Designing a nanobody against a cyclophilin TM1367-like domain

Our target was a cyclophilin TM1367-like domain-containing protein, or possibly one domain of it. The site combined aromatic and acidic side chains on its strands with neighboring loops and a short helical stretch.

Target sequence: MGDRQVQISAGNLTVTATLNDLDTANQLWESLPVTGRVEIWGDEIYFSIPVAAEEELDSQETVESGTVAYWPPGSALCLFWGPTPISAPGEIRPASAVNVIGVLDCDPTLLAQVPSGATIIVEKAGG

Starting nanobody sequence: QVQLVESGGGLVQPGGSLRLSCAASGIDFSESPIGWYRQAPGKQRELVARSYPSGYTYYADSVKGRFTISRDNDKSTVYLQMNSLKPEDTAVYYCNIFYFDFPDLEMYESWGQGTQVTVSS

Backbone model:
Amino acid sequence: MGDRQVQISAGNLTVTATLNDLDTANQLWESLPVTGRVEIWGDEIYFSIPVAAEEELDSQETVESGTVAYWPPGSALCLFWGPTPISAPGEIRPASAVNVIGVLDCDPTLLAQVPSGATIIVEKAGG
Amino acid sequence: QVQLVESGGGLVQPGGSLRLSCAASGIDFSESPIGWYRQAPGKQRELVARSYPSGYTYYADSVKGRFTISRDNDKSTVYLQMNSLKPEDTAVYYCNIFYFDFPDLEMYESWGQGTQVTVSS
Repeated sequence: MGDRQVQISAGNLTVTATLNDLDTANQLWESLPVTGRVEIWGDEIYFSIPVAAEEELDSQETVESGTVAYWPPGSALCLFWGPTPISAPGEIRPASAVNVIGVLDCDPTLLAQVPSGATIIVEKAGG
Repeated sequence: QVQLVESGGGLVQPGGSLRLSCAASGIDFSESPIGWYRQAPGKQRELVARSYPSGYTYYADSVKGRFTISRDNDKSTVYLQMNSLKPEDTAVYYCNIFYFDFPDLEMYESWGQGTQVTVSS
């Protein structure tokens, strides 16, 4: 089993991300393709996905730019490129702890061009 | 609907203490970041302290060691204990909360009306 790469299409932007091997990442992989509508919260995109995963033991309250994560309270896939409205200076902080499931393969700040309400599609790469 | 009511402001001498309270209604805020901002006349509003559901707390450098934020989830109330007050702490203090309204998965923000703190001799 090699690295699992997904393609993310959001508005006019197409990028890839590499998933890790956590259980939540496996559940996302088995649910692909997923689609939704972009919600923006500071420098974060999120949308609801059909994955019902529990908070993992190593869930994180802060993340790095380029993180792909799952937020259990909203069953949401999250993409971060900078601070959220609740972030303290110098950190990127989700609404609450997230399961980190991957990393964007590009400059994450490209996501800033994606408008709220755009269609987002995540699918297995190389298909 | 979420409502925030601040209390505890007033006039104190330098070196004095005040305890601000922010009572929330319309939500169980146990899962919400809730914080204190302040705004002095002619200045931008600044984050003073924030309490996170995990127990993590943030303090601005200008108040570290003098202010303590705490929350009582059973009473849906957050407190700001302000010690060793200085004239530069004079401001209107505002309580602020972020929350998601399930099931629509939308982020909301609410502010209180503010409570005046004046530190002068």

All structures and effects on binding were computed, and none was tested by experiment. Each mutant was built on the template, meaning the best design so far. Numbering ran sequentially along each chain rather than by an antibody scheme.

1. We began with Y52R/Y58A in CDR2. Y52 lay against target I86 and R93 and hydrogen-bonded to the I86 backbone, while Y58 covered target A88 and P89. The pair was predicted to impair binding severely. No reliable pose emerged, perhaps because two rings supporting one target loop were gone.

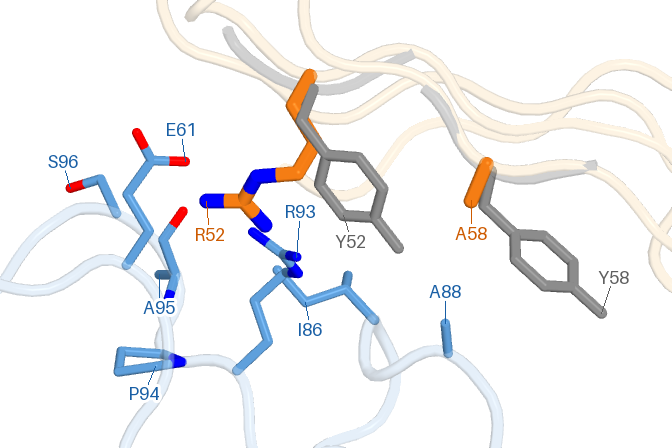
Y52R/Y58A is overlaid on the template's pose near target I86, A88 and R93, with old side chains gray, new ones orange and target residues blue. Dashes in these pictures mark polar contacts in a single prediction; a bond that most other predictions lack is treated as absent in the text.

2. Y56H/F98P changed a CDR2 tyrosine resting on target R93 and a CDR3 phenylalanine touching target W41, P85 and I86. The calculation strongly disfavored it. The binder could not be placed with confidence, plausibly through loss of the phenylalanine's hydrophobic contacts.

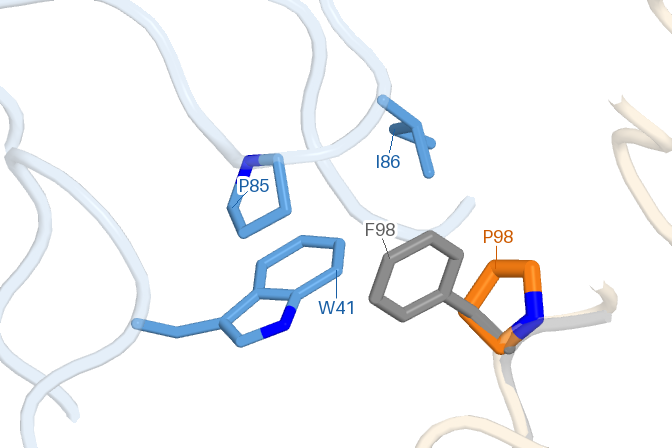
F98P is shown with target W41, P85 and I86.

3. Y52R/S54E replaced the CDR2 hydrogen-bond partners of target I86 and E61. The modelled interaction became far weaker. With the pose uncertain, we could only suspect charge repulsion: arginine near target R93, and glutamate near target E61.

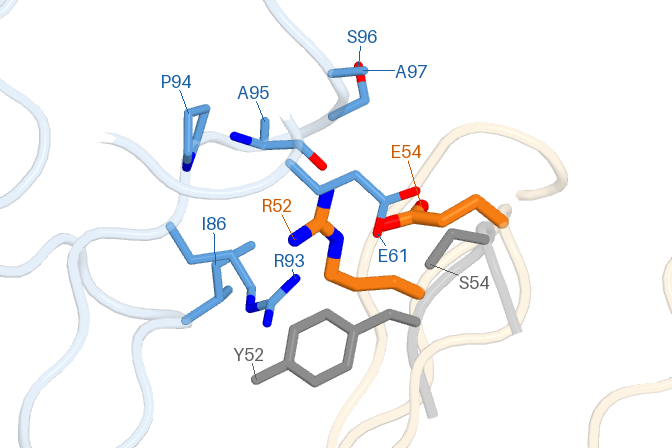
Y52R/S54E is shown near target E61, I86 and R93.

4. E106K reversed the charge of a CDR3 residue that only grazed target Y46. It was predicted to improve binding greatly and became the template. The lysine settled against target E39, suggesting that attraction had replaced repulsion. Nearby, the backbone hydrogen bond to target Y46 passed from binder L105 to M107, F100 traded target Y46 for G74, and F102 left target W71.

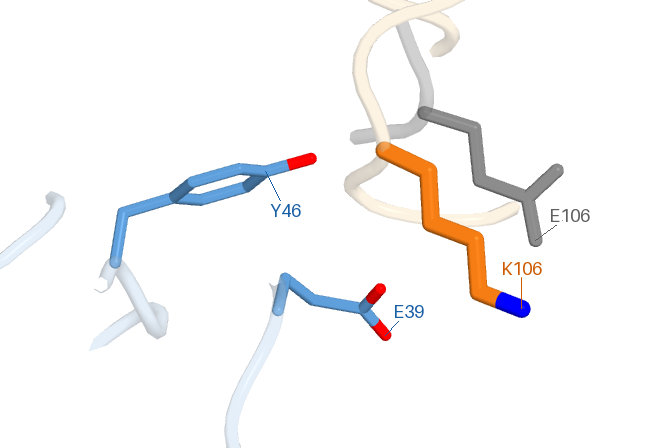
E106K is shown with target E39 and Y46.

5. Y58N/K106V altered the ring over target A88 and P89 and the new lysine beside target E39. This mutant underperformed badly in silico. N58 merely brushed target A88, and V106 hardly reached target E39 and Y46, so both were probably too short.

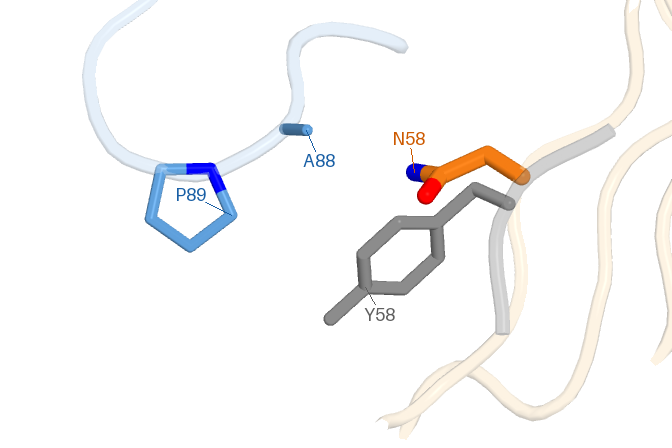
Y58N is shown with target A88 and P89.

6. Y52G/K106S exchanged the tyrosine on target I86 and R93, along with that same lysine. Predicted binding fell sharply. S106 hydrogen-bonded to target E39, but G52 held no lasting contact and binder Y58 lost target P89. The new bond apparently could not make up for a missing ring and charge.

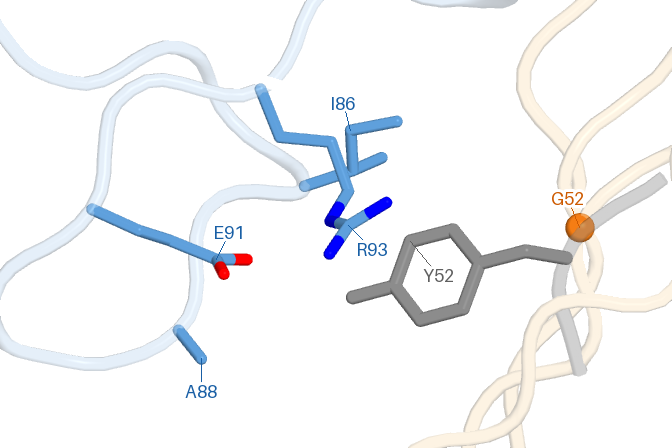
Y52G is shown with target I86, A88, E91 and R93.

7. Y58I/K106Y revisited the partners of target A88, P89 and E39. It was heavily disfavored by the calculation. I58 kept only target A88, while Y106 still lay against target E39. The lost proline contact, the lost positive charge, or both could have been responsible.

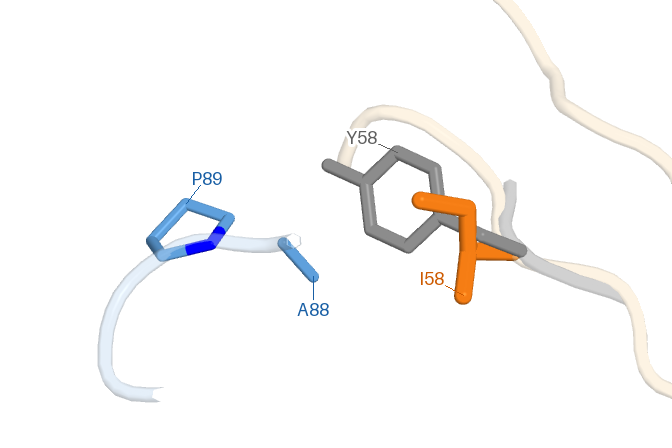
Y58I is shown beside target A88 and P89.

8. In CDR3, F98L/L105M changed the ring on target W41, P85 and I86 and a leucine skimming target E39, Y46 and S48. The modelled interaction weakened drastically. No dependable pose remained to explain why, although leucine may have filled the ring's space poorly.

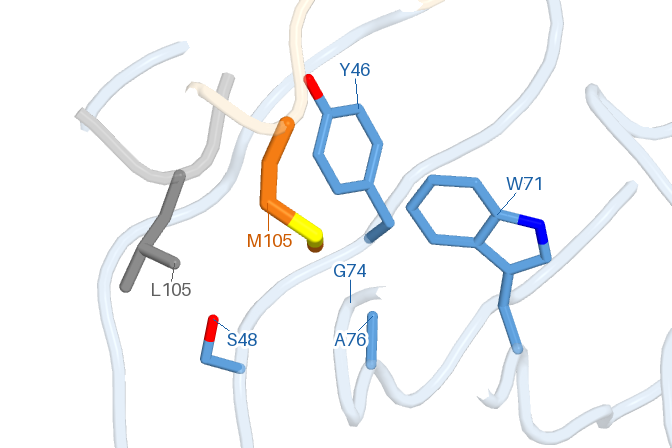
L105M is shown near target Y46, S48, W71 and G74.

9. F98P now came alone, at the position bridging target W41, P85 and I86. It underperformed the template by a wide margin in silico. Proline retained target W41 and I86 but lost P85. Its smaller surface and constrained backbone were both plausible causes.

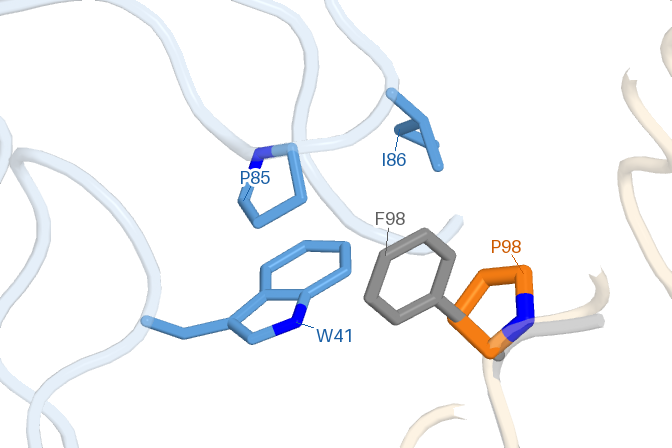
F98P is shown among target W41, P85 and I86.

10. Y56A/F100I replaced the tyrosine on target R93 and a CDR3 ring on target W71 and G74. It was predicted to impair binding, though less severely. A56 scarcely met target R93, and I100 kept only target W71. Renewed contacts from binder L105 to target Y46 and S48 seemingly did not compensate.

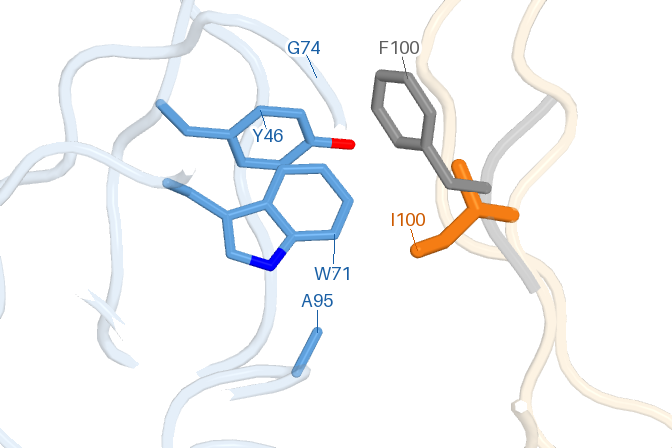
F100I is shown with target Y46, W71, G74 and A95.

11. Y56L/F102H changed that tyrosine on target R93 again, plus a CDR3 ring grazing target P73. The calculation favored it, making it the template. L56 lightly touched target E61 and R93, H102 stayed marginal at target P73, and binder L105 gained target S48. These contacts did not clearly explain the gain, but Y56 appeared dispensable.

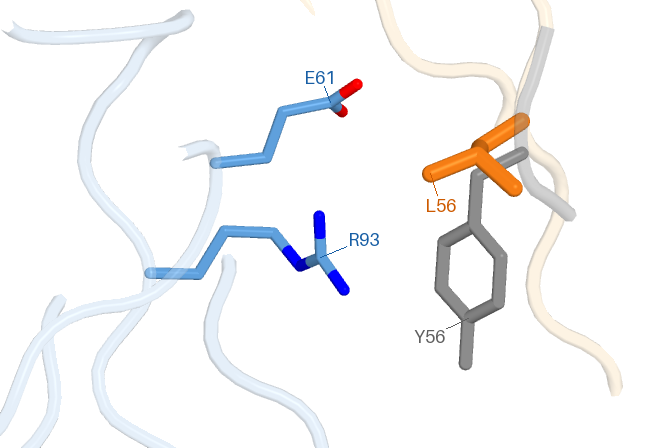
Y56L is shown with target E61 and R93.

12. Y52L/M107V replaced the tyrosine on target I86 and R93 and a CDR3 methionine on target W41 and W71. Modelled binding became much weaker. V107 preserved both tryptophan contacts and the backbone bond to target Y46, whereas L52 kept only target R93. Losing the grip on target I86 was the likelier cause, though neither mutation was tested alone.

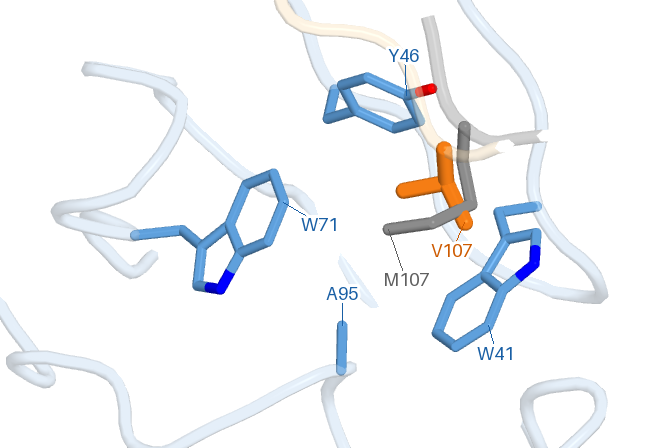
M107V is shown with target W41, Y46, W71 and A95.

13. In CDR2, P53V/L56S changed a proline against target S96 and the leucine loosely facing target E61 and R93. It outperformed the template in silico and was carried forward. The contacts stayed essentially the same, leaving the cause unclear. A freer backbone at 53, or a small polar residue beside the target's charges, might have helped.

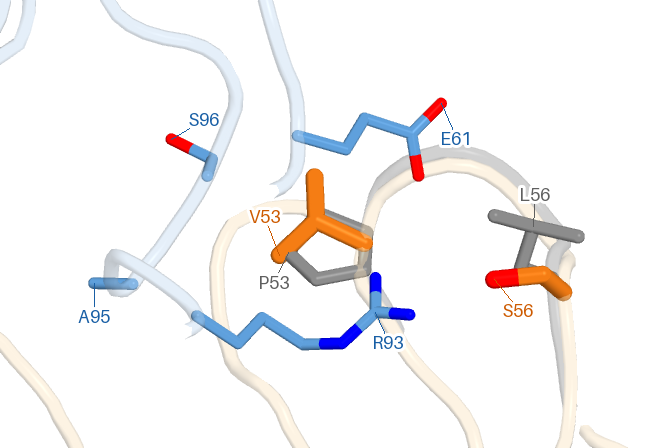
P53V/L56S is shown with target E61, R93, A95 and S96.

14. S56G/H102Y altered two peripheral residues, one near target E61 and R93, the other near target P73. Predicted binding was about unchanged, and the template stayed. Y102 rested on target P73 and hydrogen-bonded to its backbone, but G56 made no stable contact and binder Y52 lost its hold on target I86. Gain and loss may have cancelled.

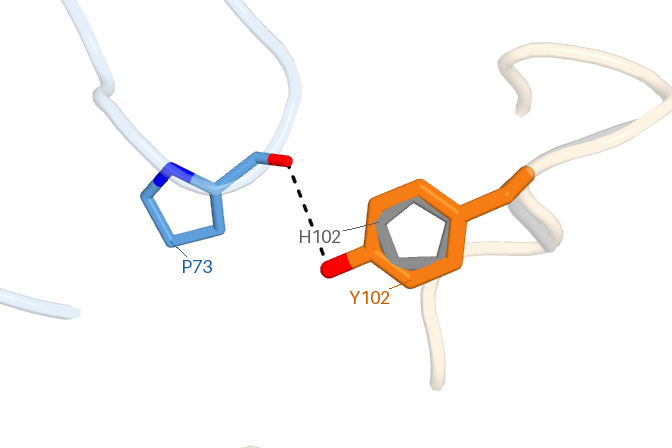
H102Y is shown with target P73.

15. R50H/F98G replaced a CDR2 arginine on target I86 and the ring spanning target W41, P85 and I86. The calculation disfavored it strongly. H50 still met target I86, but G98 had no persistent partner. As with proline and leucine there, removing the ring probably left a gap, which new contacts from binder L47 and M107 did not offset.

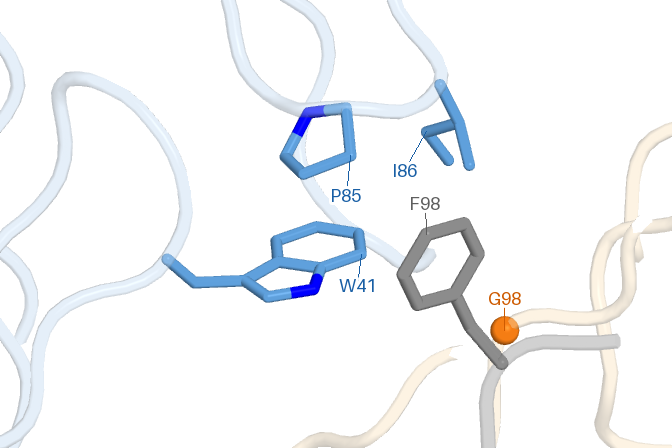
F98G is shown with target W41, P85 and I86.

16. L105K put a charge where a CDR3 leucine leaned on target S48. The modelled interaction held roughly steady, so the template was retained. Lysine kept the same contact, presumably through its hydrocarbon stem.

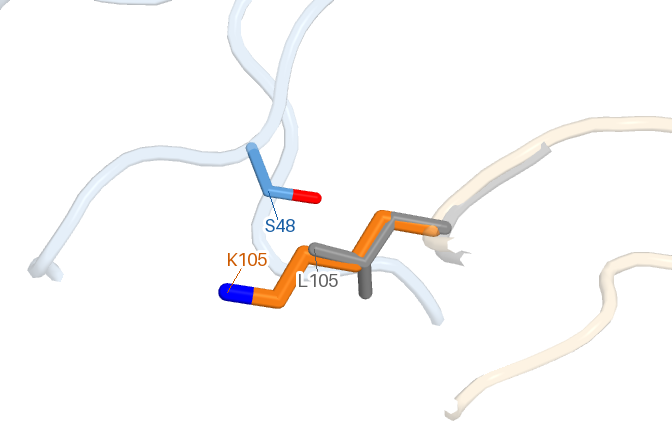
L105K is shown with target S48.

The best design overall carried P53V/Y56S/F102H/E106K. It had a confidently modelled interface and was predicted to bind far better than the starting nanobody.

Final sequence: QVQLVESGGGLVQPGGSLRLSCAASGIDFSESPIGWYRQAPGKQRELVARSYVSGSTYYADSVKGRFTISRDNDKSTVYLQMNSLKPEDTAVYYCNIFYFDHPDLKMYESWGQGTQVTVSS

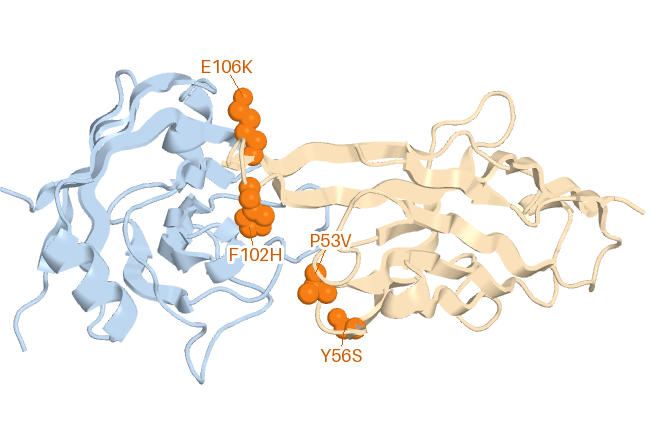
The final complex is shown with the target pale blue, the binder pale orange and the side chains of P53V/Y56S/F102H/E106K as orange spheres.

So what did this target want? The predictions favored a positive side chain at binder position 106, facing target E39, and phenylalanine at 98, spanning target W41, P85 and I86. Single mutations supported both preferences.

Paired mutations suggested keeping tyrosine at 52, for packing and hydrogen bonding at target I86, tyrosine at 58 over target A88 and P89, and phenylalanine at 100 against target W71 and G74. The favored design also retained S54, bonded to target E61, and a hydrophobic M107 against target W41 and W71. Binder positions 53, 56, 102 and 105 were more forgiving.

The calculations argued against shrinking the central aromatic residues, giving up the lysine at 106, or placing like charges beside target E39 and, more tentatively, E61 and R93.